Mutations in a nanobody designed against a DUF6950 family protein

The target is a DUF6950 family protein from the Rhizobium/Agrobacterium group.

Target sequence: MMCIEGALRAYVEAAEKQPVVWGESDCSAWAAKWVGAFHGRKLSVPHWRSQVEARQLIAEAGSLAALWTKVLSEYGLQQRYGAPEAGDVGIIETQVAGQVGVIFIHDALVVWRGEPAGARFLRPHPKAIVKVWALI

Starting nanobody: QVQLVESGGGLVQAGGSLRLSCAASGIIFGDYALAWYRQDPGKQRALVARIIDERFNLYDDSVKGRFTISRDNAKNTVHLQMNSLKPEDTAVYYCNADDDEEEKPYWGQGTQVTVSS

Every structure and binding outcome here comes from computation, not experiment.

1. The first design mutates the binder from F to V at position 56, N to S at 57 and E to R at 103. The prediction is that it binds far less tightly than its parent, the starting nanobody. In the parent's CDR2, F56 rests against target R9, V12, I105 and F121, and N57 makes a backbone hydrogen bond to target R9. In CDR3, E103 forms a salt bridge with target R120. The variant has no reliable pose, but valine may underfill the phenylalanine site. The parent stays.

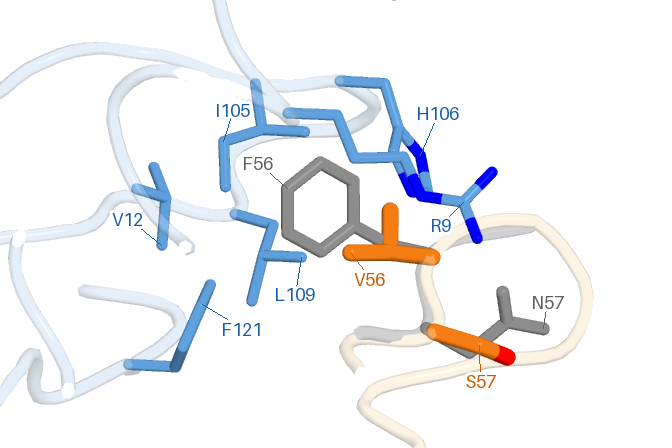
F to V at position 56 and N to S at 57 near target R9, V12, I105 and F121, with old side chains gray, new ones orange and target residues blue. Only one of the repeated predictions is pictured each time, with dashes for its possible hydrogen bonds; the text counts only contacts that most of the models share.

2. With I to T at position 28, I to V at 52 and D to R at 98, the binder is predicted to engage the target more strongly than the parent does. Position 28 makes no lasting contact either way, and V52 keeps the packing of I52 against target L109 and F121. D98 has no stable partner, while R98 lies near target R120, a normally repulsive pairing. These contacts do not explain the gain. This design becomes the parent.

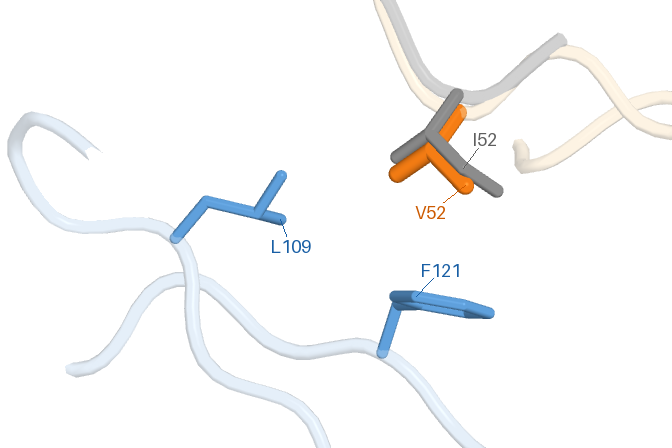
I to V at position 52, beside target L109 and F121.

3. For binding, N to T at position 57 with Y to R at 59 is computed to be about neutral. Both positions keep their backbone hydrogen bonds, 57 to target R9 and 59 to target E13. Such bonds need no particular side chain, which may explain the tolerance. The parent is kept.

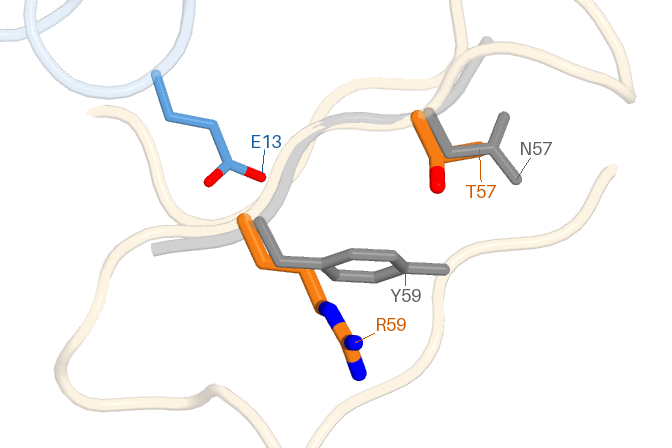
N to T at position 57 and Y to R at 59, with target E13.

4. The design with N to E at position 57 and L to Y at 58 shows a large loss in predicted affinity. In the parent, L58 sits among target V12, E13, E16 and F121, next to the backbone bond from N57 to target R9. The variant cannot be placed with confidence. Tyrosine may be too bulky here, though the glutamate could also contribute. Neither mutation is kept.

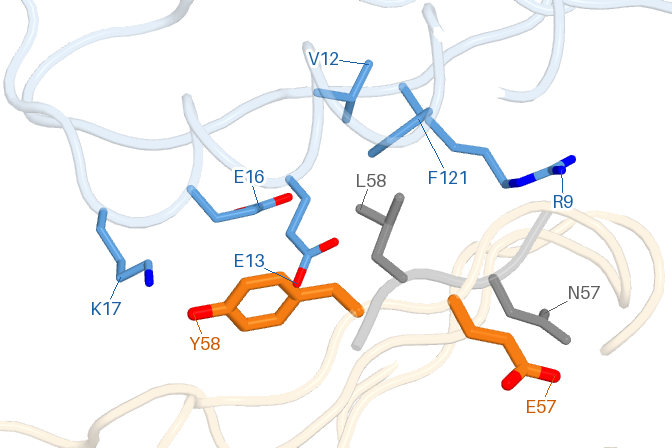
N to E at position 57 and L to Y at 58, near target R9, V12, E13, E16 and F121.

5. Mutating D to F at position 53 and R to E at 55 has a modelled consequence for complex formation: a loss. D53 hydrogen-bonds to target H106 and pairs with target R123, whereas F53 only packs against target L109 and R123. E55 still touches target H106 and hydrogen-bonds to it, but lacks the salt bridge of R55 to target D107 and its backbone bond to target R9. Losing the complementary charges is a likely cause. The parent stands.

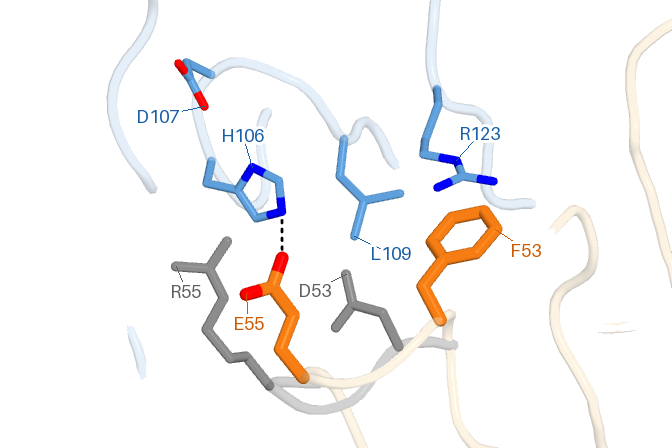
D to F at position 53 and R to E at 55, with target H106, D107, L109 and R123.

6. For D to H at position 53 with L to Y at 58, the model expects binding to fall sharply. No dependable pose emerges. Histidine lacks the negative charge that D53 offers target R123, and tyrosine again puts a large ring where leucine fits against the target helix. Designs 4 and 6 both cast suspicion on Y58, but neither isolates it. Both mutations are dropped.

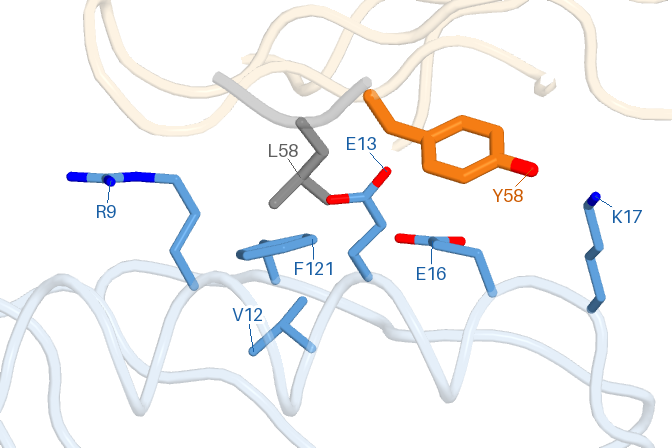
L to Y at position 58, among target V12, E13, E16 and F121.

7. F to Y at position 56 and L to I at 58 are predicted to leave the binder holding the target less tightly. Y56 keeps target R9, I105 and F121 but loses V12. I58 keeps target E13 and F121 but loses V12 and E16. The backbone bond from binder Y59 to target E13 also disappears, suggesting that even these conservative changes disturb how CDR2 lies along the helix. The parent is unchanged.

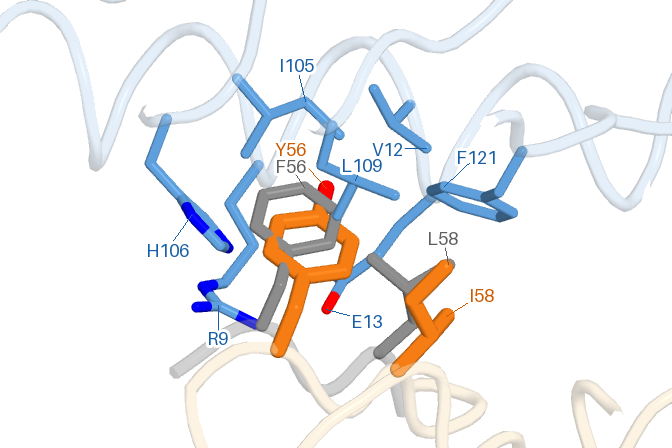
F to Y at position 56 and L to I at 58, near target R9, V12, E13, I105 and F121.

8. The variant with L to R at position 58 and Y to W at 59 is computed to engage the target far less strongly than the parent. Its placement is uncertain, so the fate of the L58 packing and of the Y59 backbone bond to target E13 is unknown. Two larger side chains may crowd the target helix. Neither is carried forward.

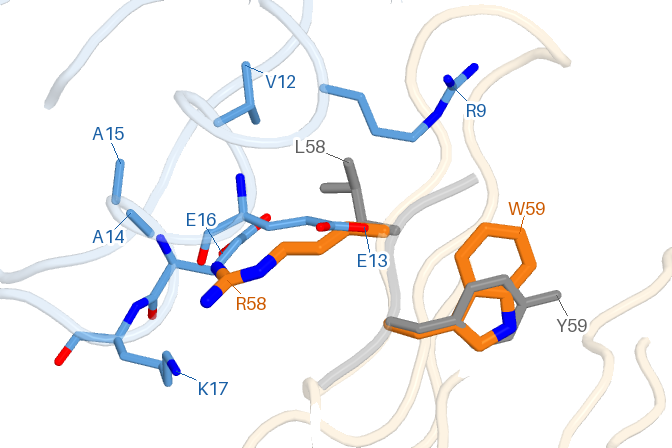
L to R at position 58 and Y to W at 59, laid onto the parent's pose beside target V12, E13, E16 and K17.

9. For binding, the combination of R to Y at position 50, D to E at 100 and E to D at 101 is predicted to be highly detrimental. In the parent, R50 forms a salt bridge with target E16 and leans on target F121. D100 only grazes target F121 and L122, as E101 does target T94, V96 and L122. The variant has no trustworthy pose. Removing the R50 charge is a plausible cause, though the altered lengths of the acids may matter too. The parent stays.

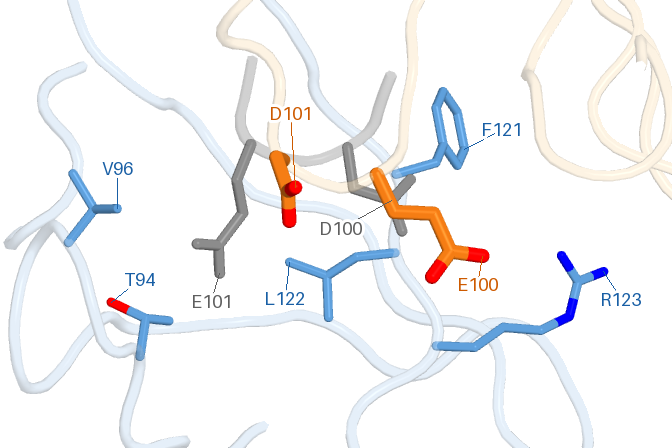
D to E at position 100 and E to D at 101, near target T94, V96, F121 and L122.

10. The design with V to Q at position 52 and R to W at 98 shows a large loss in computed affinity. Parent V52 lies against the nonpolar target residues L109 and F121, and R98 is near target R120. The model finds no convincing arrangement for the variant. A polar amide may suit that hydrophobic patch poorly, and tryptophan may be hard to accommodate. The design is set aside.

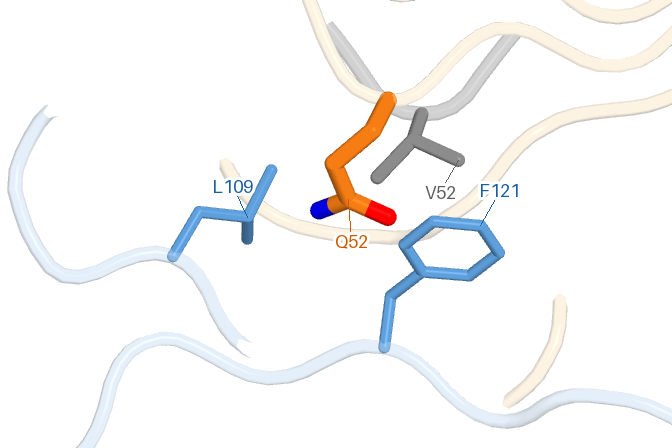
V to Q at position 52, beside target L109 and F121.

11. For R to I at position 55 together with R to I at 98, the predicted effect on complex formation is a loss. Parent R55 makes a backbone bond to target R9, lies against H106 and pairs with D107. The variant's pose is unresolved, but isoleucine cannot form that salt bridge. Any relief from removing the R98 charge near target R120 appears not to compensate. The parent is retained.

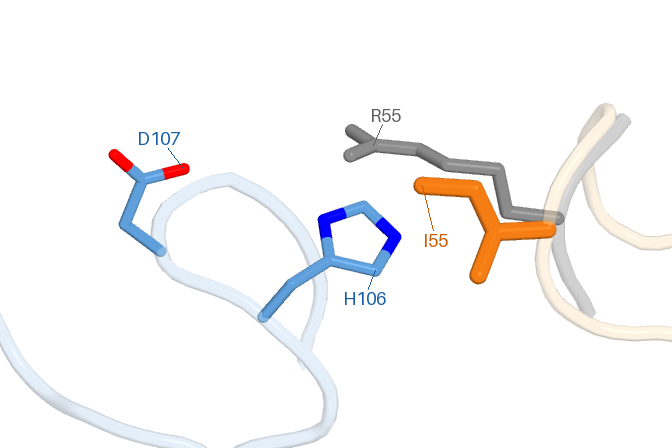
R to I at position 55, with target H106 and D107.

12. For R to Y at position 50, D to Y at 53 and Y to R at 59, the model expects binding to fall steeply. No reliable complex is obtained. Since R59 is tolerated in design 3, the likelier causes are the tyrosines, which remove the charged partners of target E16 and R123. None of the mutations is kept.

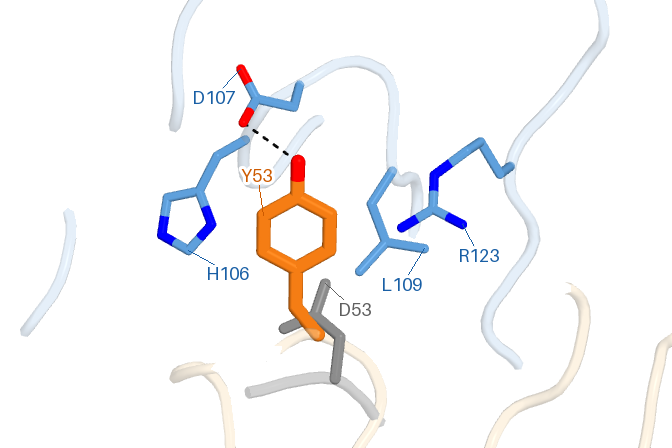
D to Y at position 53, near target H106, D107, L109 and R123.

13. L to T at position 58 and E to Y at 102 are expected to leave the nanobody binding more tightly. T58 gives up leucine's contacts with target V12 and F121, stays against E13 and gains a hydrogen bond to E16. A small hydroxyl side chain plausibly suits these two glutamates. Y102 brushes target Q95, where E102 has no lasting contact, and binder E101 and E103 gain packing against target Q95 and R120, respectively. Either mutation could supply the gain. This design becomes the parent.

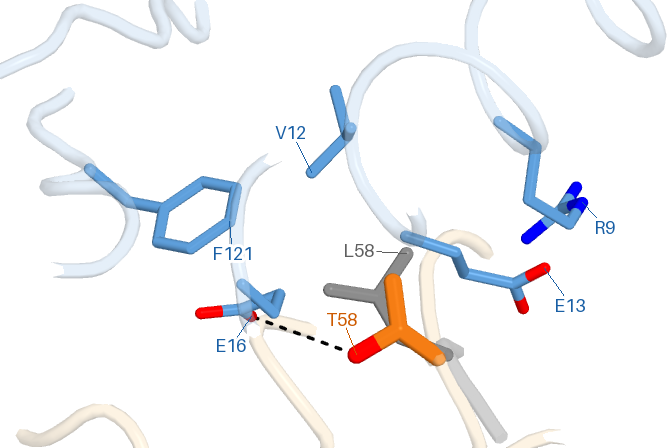
L to T at position 58, among target V12, E13, E16 and F121.

14. With V to N at position 52, T to M at 58 and E to G at 101, the binder is modelled as engaging the target much less strongly than the parent. Its pose is too uncertain to read. Asparagine brings polarity to the position facing target L109 and F121, as glutamine does in design 10. Methionine lacks a hydroxyl for target E16, and glycine has no side chain to lay against target Q95 and L122. Each may contribute, and the parent stays.

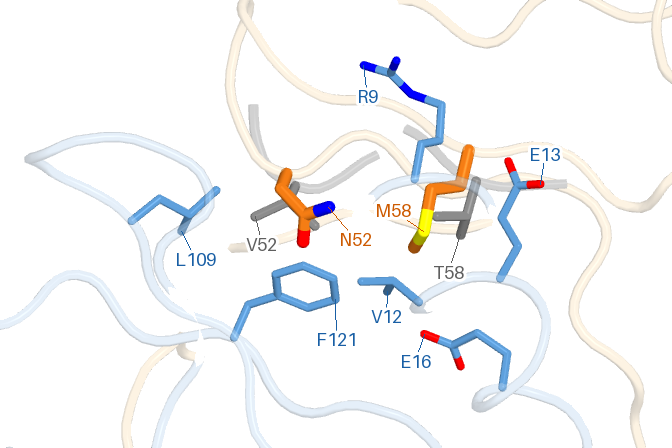
V to N at position 52 and T to M at 58, near target E13, E16, L109 and F121.

15. For binding, R to M at position 55, Y to M at 59 and Y to R at 102 are together computed to be strongly detrimental. The variant has no well-defined pose. In the parent, Y59 bonds to target E13 through the backbone and Y102 only skims target Q95, so losing the R55 salt bridge to target D107 is the simplest explanation, though unproven. The mutations are discarded.

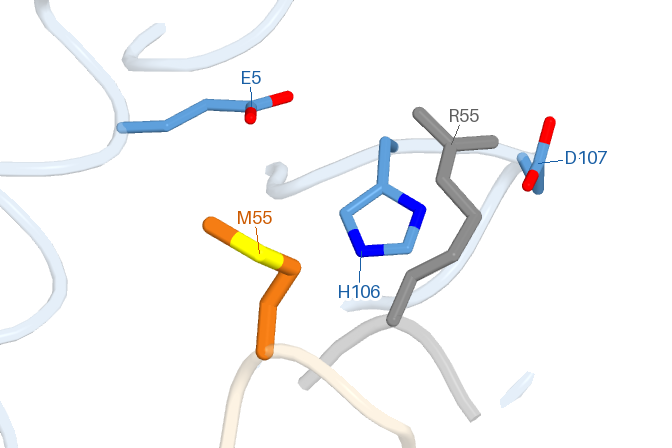
R to M at position 55, with target E5, H106 and D107.

16. The design with R to S at position 55, F to L at 56 and T to D at 58 shows a large loss in predicted affinity. With no credible pose, the reasons are inferred from the parent. Serine cannot replace the charge facing target D107, leucine removes the ring lying against target R9, V12, I105 and F121, and aspartate may be repelled by target E13 and E16. The parent stands.

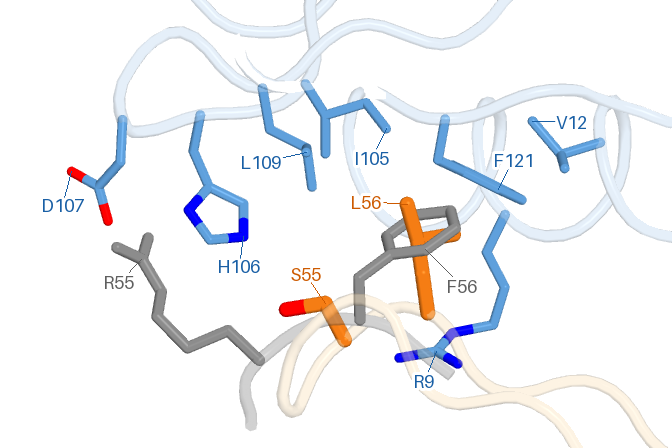
R to S at position 55 and F to L at 56, near target R9, V12, I105, D107 and F121.

17. Mutating F to Y at position 56, Y to A at 59 and D to N at 100 brings a modelled loss in complex formation. Y56 again loses target V12, and A59 lacks the backbone bond to target E13. N100 keeps the contacts of D100 with target R120 and the F121 backbone, and adds target W112. Elsewhere, binder R98 loses the hydrogen bond it makes in the parent to the target A119 backbone and sits near the like charge of target R120. Binder E101 and E103 stop packing against target L122 and R120, respectively. The added contact apparently cannot offset these losses, and the parent is kept.

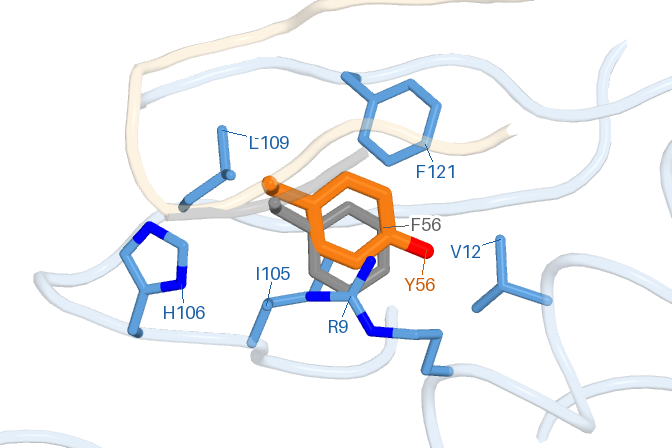
F to Y at position 56, among target R9, V12, I105 and F121.

18. For A to P at position 33 with Y to R at 59, the model expects binding to rise. In CDR1, A33 has no stable contact, whereas P33 lies against target F121. R59 preserves the backbone bond to target E13. Binder R50 gains packing against target E16, and R55 gains a hydrogen bond to target H106. Design 3, about neutral with R59, points toward proline as the contributor, but proline is not tested alone. Both mutations are kept.

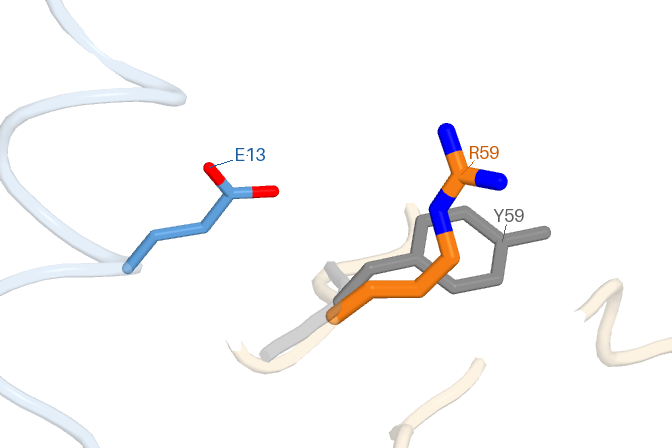
Y to R at position 59, with target E13.

Design 18 is the best overall, combining the mutations of designs 2, 13 and 18. It is predicted to bind far better than the starting nanobody, with moderate confidence in the modelled interface.

Final nanobody: QVQLVESGGGLVQAGGSLRLSCAASGITFGDYPLAWYRQDPGKQRALVARIVDERFNTRDDSVKGRFTISRDNAKNTVHLQMNSLKPEDTAVYYCNARDDEYEKPYWGQGTQVTVSS

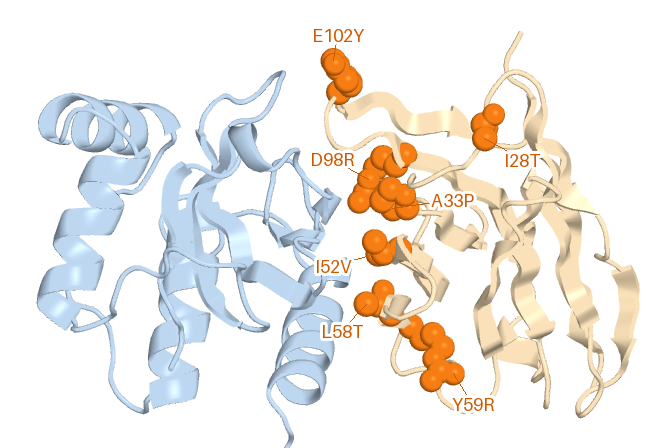
The final complex, with the target pale blue, the binder pale orange and side chains that differ from the start as orange spheres.

The predictions favor an interface carried by CDR2, with nonpolar side chains gathered around target F121: phenylalanine at binder position 56, valine at 52 and, from CDR1, proline at 33. Around these they favor complementary charges, with binder R50 facing target E16, D53 facing target R123, and R55 facing target E5 and D107. Framework D61 and K64 pair with target K17 and E13, but are untested.

At binder position 58 the best designs have threonine, hydrogen-bonded to target E16. Positions 57 and 59 make backbone bonds to target R9 and E13 and tolerate some substitution. In CDR3, R98 and D100 bond to the target backbone at A119 and F121, while E101, Y102 and E103 cover the patch formed by target Q95, V96 and L122.

The predictions disfavor removing the charges at binder positions 50, 53 and 55, putting a polar amide at 52, replacing F56 even with tyrosine, and placing long, bulky or charged side chains at 58. Because every design changes several residues at once, each of these preferences remains an inference.